# Fitting a minibinder to the loops of QueE

The surface this binder covers is a patch of loops and short helices, mixing nonpolar side chains, exposed backbone and charged groups. It belongs to 7-carboxy-7-deazaguanine synthase (QueE) from Hyperthermus butylicus.

Target sequence: MSRSARRKTSALNTVLRVVEVFASIQGEGPFTGTYSVFVRLAGCNLRCPFCDTRYAWSLEAGKPLGVEELVEEIARYEPSLVVITGGEPLLQRHPLNSLVEGLESLGLRVQLETNGILPAPARDEQLWRVYHVVSPKDVPVRVPGAKLHPSWVDYARATGRAWFKFLVANEQHVREVAEYVAKLGIPRSRVYIMPLTPEKLDMKELLELHSRIASLAVKWRLNFSPRLHLLVQLP

Starting 88-residue minibinder: SDEFKKRFEEVVRKMEELIRRYEETGDEKYLEEALRLAEEAVRLARESGDPELISEALNLLAIVLFLLGDFEEADRVLEEAMKIWEEH

This is the structural model for those sequences.
Amino acid sequence: MSRSARRKTSALNTVLRVVEVFASIQGEGPFTGTYSVFVRLAGCNLRCPFCDTRYAWSLEAGKPLGVEELVEEIARYEPSLVVITGGEPLLQRHPLNSLVEGLESLGLRVQLETNGILPAPARDEQLWRVYHVVSPKDVPVRVPGAKLHPSWVDYARATGRAWFKFLVANEQHVREVAEYVAKLGIPRSRVYIMPLTPEKLDMKELLELHSRIASLAVKWRLNFSPRLHLLVQLP
Amino acid sequence: SDEFKKRFEEVVRKMEELIRRYEETGDEKYLEEALRLAEEAVRLARESGDPELISEALNLLAIVLFLLGDFEEADRVLEEAMKIWEEH
């Protein structure tokens, strides 16, 4: 099938491909514990072996929803935080900027989760004003093609609105993260290490992994991110 | 070499600007040119023999393919990137 069969997607369209919208607790990163509405956008530019949201990889997994309809749905939950996640939300950048505009007009606080391969927001984007948790996949987990775009470090410095979260399984991984963030000039106060959970663990194993990684965070003077939703068995 | 990496970086930068223009205008001509540049980036990366560059170029190609709606080819390209990485 030729490219001519692809839909013309005008940069001005106001439709997002959405896998799910649900209320829960933000379980990871700097906003851990916050009552949140999650908006999972379809499509991802990575195929991480440890991904626990593989059902969001294809853009076809999402239903088309108008941005205005989505804003109204989100607002009914009365969230303390709106978490935009996916897949990789920045694959739908233009309508995502429209969503952020709508949410901000209602005074709703927004956080984006991204793998950081696509560039950080430009100053003239609505995304410039929201919070970002950037989860690079090149270190230590070494997912192919997962190079962090350097603009995220510049954005973090310019705005103070980005944090970097790394999956780690052991101290060698933590050492690699420490070297990586030092090389990039990312201050420790912006860095989180989080347990890599390569498969389903029972509660005892999950707690042991959390304890081990949290101890390493203290030893290396890095912030610790739990996977709190797993510990309390929420989505 | 330095010149090879410089050329690769120039191609990627141009591709990113074209994607931005597509997002602002909706004009598919920008994506068609971005696809050409992504394919060039893949060729340059393969000539280098560097598996990290090859995987990076394939990821960039997959992004353009997603934006064009060619999801099957995007999935194939990402699977190729994983296979190359596993071999190195």

All structures and outcomes here are computed predictions about the interface, not measurements. Each variant is made from the running best, initially the starting design. Residues belong to the binder unless marked as the target's.

## Helices 1 and 3 and the loop at position 70

R20 in helix 1 has no steady target contact, and loop residue D70 only grazes target R6. Is the R20Y, D70R variant predicted to bind less well than the running best? Yes, far less well. No reliable pose emerges, and the old contacts do not explain why.

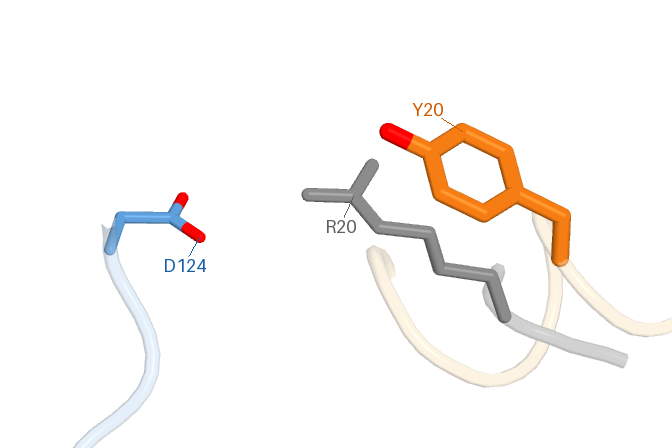
R20Y near target D124, with the old side chain gray, the new one orange and target residues blue. These views use one predicted model apiece and draw its polar contacts as dashes; some don't hold up in repeat predictions, and the text doesn't count them.

F66 in helix 3 rests against target C44, L59 and L91. Would you expect F66Y, again with D70R, to loosen the binder's hold? Yes, the predicted hold loosens greatly, leaving the placement uncertain. Tyrosine's hydroxyl may be costly to bury in this nonpolar patch, though that swap is not tested alone.

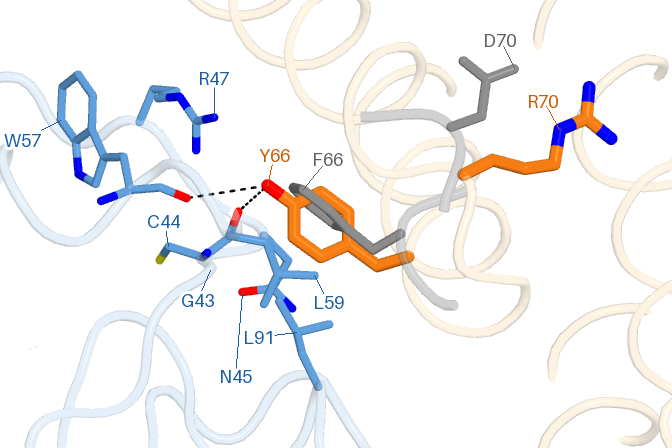
F66Y and D70R, with target C44, N45, L59 and L91.

## Helix 4 and the target's prolines

M82 in helix 4 brushes target R47, P49 and P144. True or false: with M82W and D70R, the binder no longer binds as well? False; predicted binding improves slightly, and both swaps carry forward. In a shifted pose, W82 lies against all three residues and hydrogen-bonds to the backbone of target R47, while R70 finds no steady partner. The indole's broad face and NH donor plausibly help.

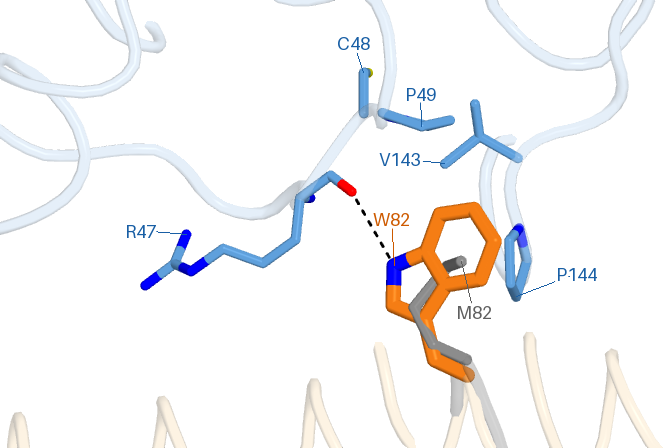
M82W beside target R47, P49 and P144.

F71, also in helix 4, touches target L59. Does F71L, with the reversal W82M, compromise predicted binding? No, it roughly matches the running best, which stays. The pose shifts, with L71 and M82 keeping their predecessors' packing partners, although hydrogen bonds to target R47 and H94 disappear. Smaller nonpolar side chains seem adequate here.

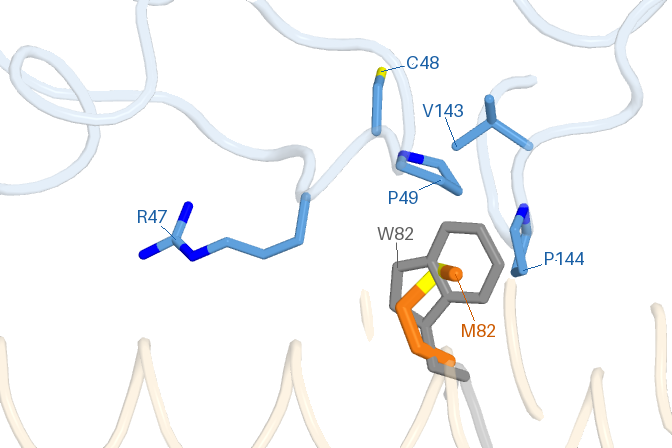
W82M beside target R47, P49 and P144.

R20L replaces an arginine lacking steady contacts, while W82M removes the ring from the target's prolines. Is it correct to say this variant outperforms the running best? No, its predicted binding is far worse. L20 finds no partner, M82 keeps only target R47, and E16 and E23 lose hydrogen bonds to target H149 and H94. E72 also nears the like charge of target E60. Since the previous variant tolerates W82M, suspicion falls on losing R20.

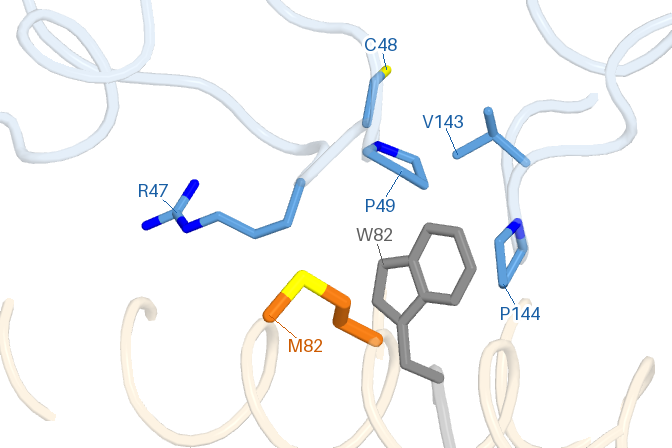
W82M with target R47, P49, V143 and P144.

A62 and L65 in helix 3 make no lasting target contact. Does a variant with A62G, L65Y and W82M bind less well? Yes, far less well in the prediction, with no dependable pose. Glycine may destabilize the helix, but the contacts offer no explanation.

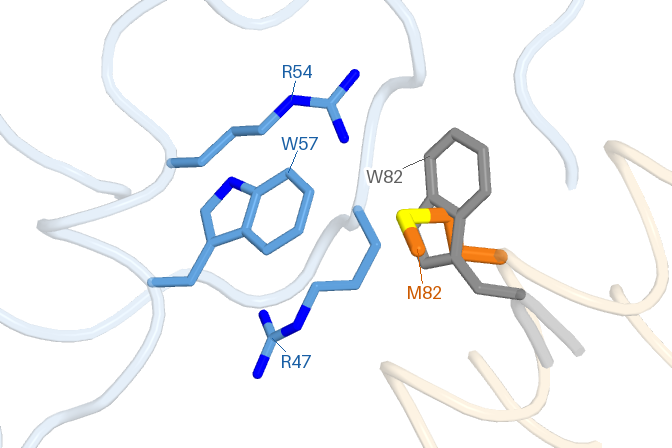
W82M near target R47, R54 and W57, with the old binder laid onto the new pose.

F71W enlarges the ring touching target L59. Would you expect it, together with W82M, to loosen the hold? Yes, the modelled hold loosens. W71 still meets target L59 and M82 meets target R47 and W57, but the pose shifts. Helix 1 loses contacts with target R93, H94 and H149, which may outweigh a new hydrogen bond from D75 to target S58.

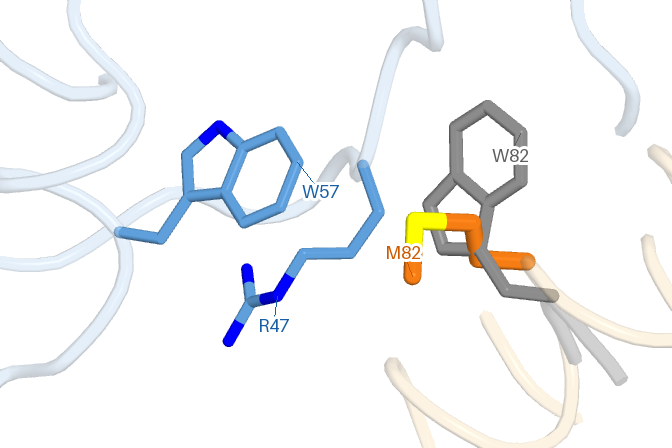
W82M near target R47 and W57, with the old binder laid onto the new pose.

## The face formed by helices 3 and 4

E56 forms a salt bridge with target K147, whereas A62, V64, L68 and R70 lack steady partners. True or false: E56Y, A62S, V64A, L68Q and R70D together weaken binding? False; predicted binding is slightly better, and all five are kept. Y56 lies against target K147, S62 grazes target N45, and N59 gains another hydrogen bond to that asparagine. A ring along the lysine's carbon chain may substitute for the charge pair, but no single swap can take credit.

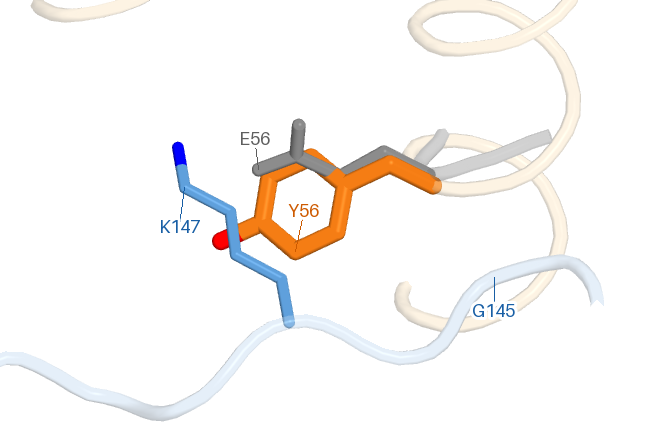
E56Y beside target G145 and K147.

N59 hydrogen-bonds to target N45, I63 nestles against target N45, L91 and L118, and D75 pairs with target R47. E23 touches target R93, and W82 now covers target P49, V143 and P144. Do E23Q, N59I, I63W, D75T and W82Y compromise predicted binding? Yes, severely, and no trustworthy pose remains. Removing polar partners while crowding the center is a likely cause.

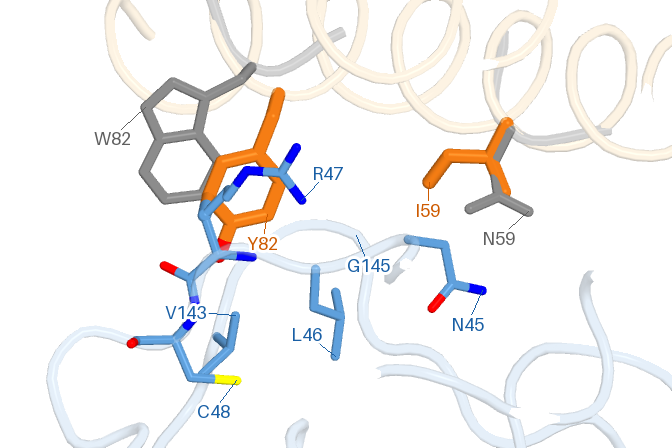
W82Y and N59I near target N45, R47 and G145, with the old binder laid onto the new pose.

F66 now contacts target G43, L59 and L91, and W82 still covers the prolines. Is it correct to say that F66L with W82M outperforms the running best? No, predicted binding is on par, and neither swap is kept. L66 meets target N45 and L91, and M82 meets target P144. Added contacts from F71 to target S58 and W85 to target R142 may offset the smaller side chains.

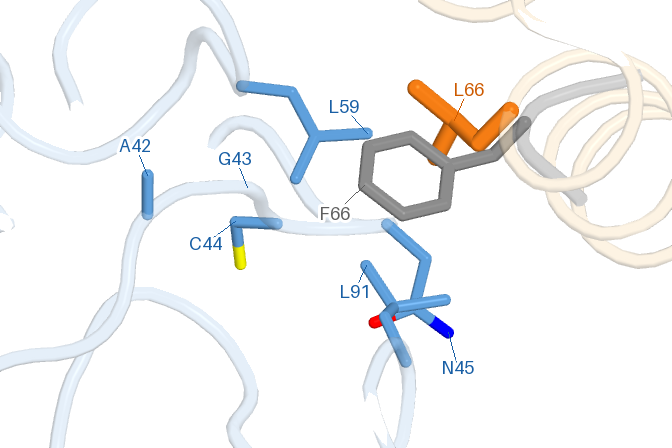
F66L among target G43, N45, L59 and L91.

E16 hydrogen-bonds to target H149, and L78 sits against target N45 and R47, one turn from W82. Does the E16N, L78W, W82L variant bind less well? Yes, predicted binding falls sharply, with no convincing placement. Tryptophan may be too bulky at 78, though the accompanying swaps cloud that reading.

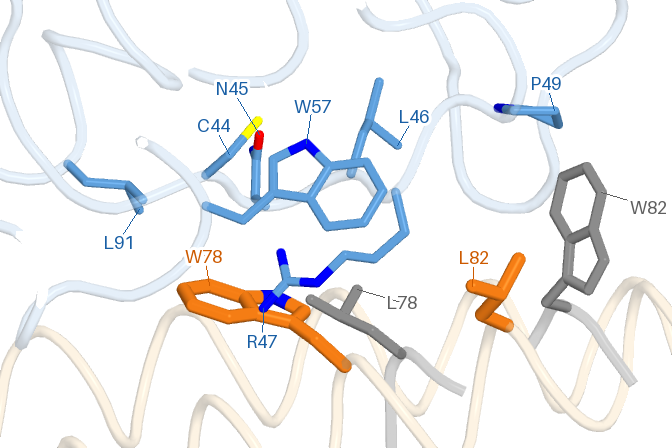
L78W and W82L near target N45, R47 and P49.

W85 touches target P144 and hydrogen-bonds to the backbone of target R142, while E52, L58, A64 and D70 have no steady contacts. Would you expect E52D, L58W, A64V, D70R and W85Y to loosen the hold? No, the predicted hold tightens, and all five carry forward. Y85 keeps the proline contact without the hydrogen bond, and the others still lack partners, so the contacts leave this gain unexplained.

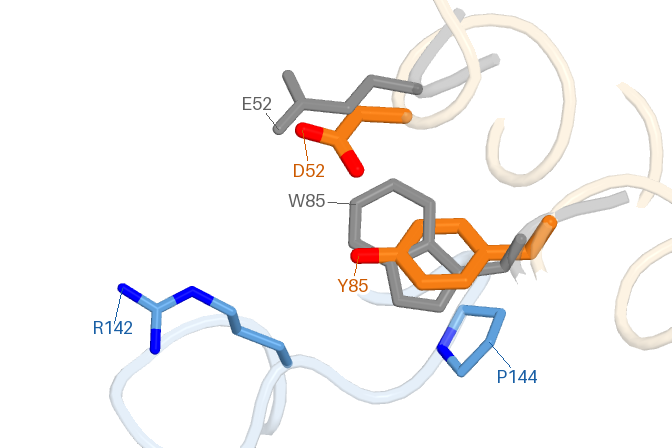
W85Y and E52D, with target R142 and P144.

In this running best, F66 leans on target C44 and L91. True or false: with F66L alone, the binder no longer binds as well? False; predicted binding is about the same, and F66 stays. L66 meets target N45, L67 reaches target L91, E16 touches target P119, and R20 pairs with target D124, while S55 loses a hydrogen bond to target G145. These changes apparently balance.

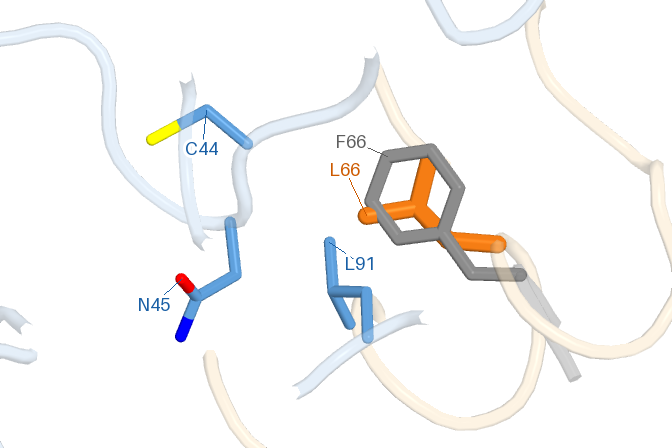
F66L beside target C44, N45 and L91.

Y56 rests on target K147, and D75 forms a salt bridge with target R47. Do Y56Q and D75W compromise predicted binding? Yes, greatly. The binder takes a different pose, with Q56 unengaged and W75 against target V141, H173 and L196. The lost charge pair may help set the original orientation.

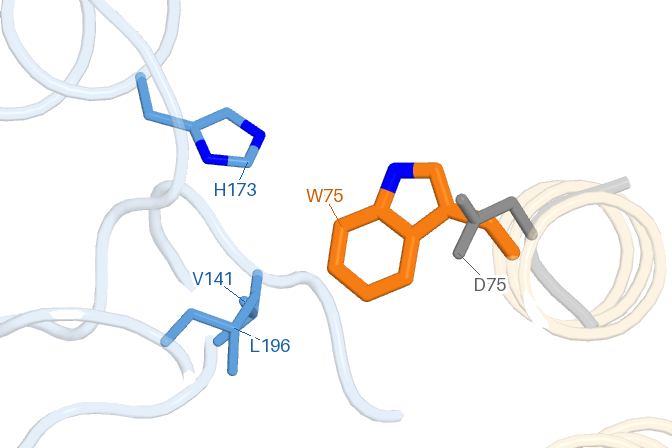
D75W near target V141, H173 and L196, with the old binder laid onto the new pose.

## The rim of the interface

E16 hydrogen-bonds to target H149, and F71 touches target L59. Is it correct to say that E16L with F71W outperforms the running best? Correct; predicted binding improves, and both are kept. L16 settles on target P119, and W71 spans target R17, L59 and E60. Broader packing probably helps, but F71W fares worse alongside W82M earlier, so any benefit from it seems to depend on context.

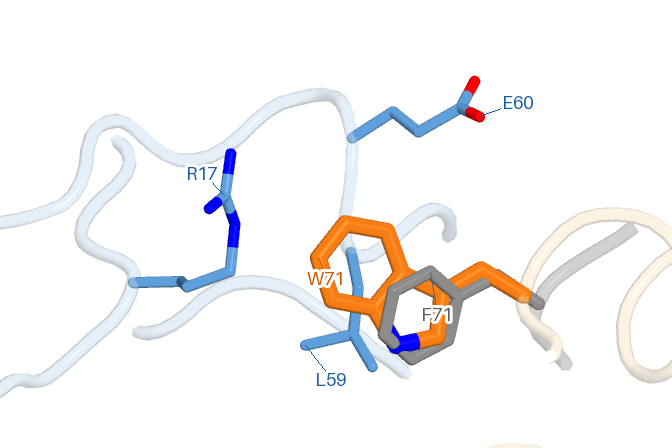
F71W beside target R17, L59 and E60.

Loop residue G26 skims target L12, and E72 in helix 4 sits near the negative charge of target E60. Does the G26I, E72R variant bind less well? No, it is predicted to bind slightly better and becomes the running best. I26 rests on target H94, and R72 forms a salt bridge with target E60. Either the added packing or the switch from repulsion to attraction could account for the gain.

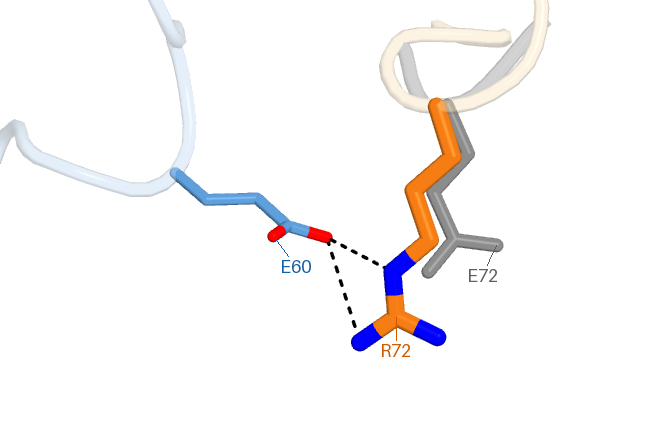
E72R beside target E60.

Y56 now covers target G145 and K147. Would you expect Y56V to loosen the hold? Yes, the predicted hold loosens, so tyrosine stays. V56 reaches only target G145, and contacts from L16 to target P119 and R20 to target D124 vanish, along with N59's packing against target N45. Valine is probably too short to reach the lysine and keep the binder seated.

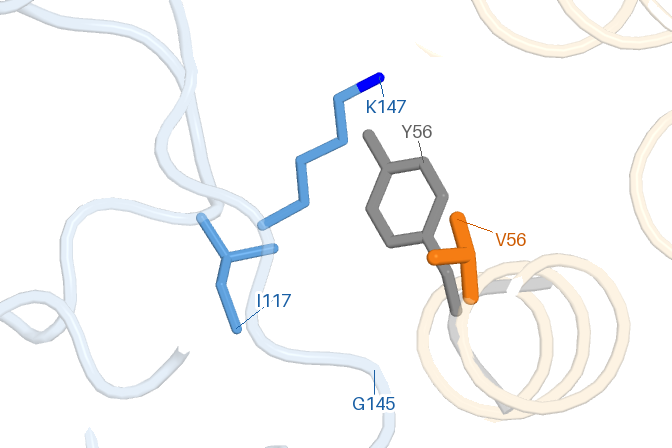
Y56V near target I117, G145 and K147.

## The whole interface

The best design overall is the variant that adds G26I and E72R. It is predicted to bind far better than the start, with a confidently modelled interface.

Final sequence: SDEFKKRFEEVVRKMLELIRRYEETIDEKYLEEALRLAEEAVRLARESGDPDLISYAWNLLSIVLFLQGRWREADRVLEEAWKIYEEH

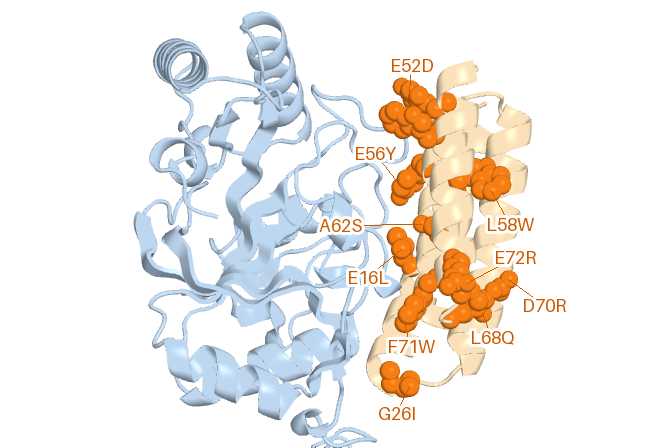
The final complex, with the target pale blue, the binder pale orange and side chains that differ from the start as orange spheres.

What does this target want? At the center, the predictions favor N59 hydrogen-bonding to target N45, medium-sized nonpolar residues at 63 and 78, and D75 paired with target R47, although these positions are only tested in combination. Position 66 accepts phenylalanine or leucine. The target's prolines suit a ring at 85 and tryptophan at 82, where methionine sometimes suffices.

Around the rim, the predictions favor tyrosine at 56 against target K147, arginine at 20 near target D124, and the pairs L16 with W71 and I26 with R72. They caution against shortening Y56, and against combinations that replace R20, add a hydroxyl at 66, put glycine in helix 3, or place tryptophan at 63, 75 or 78.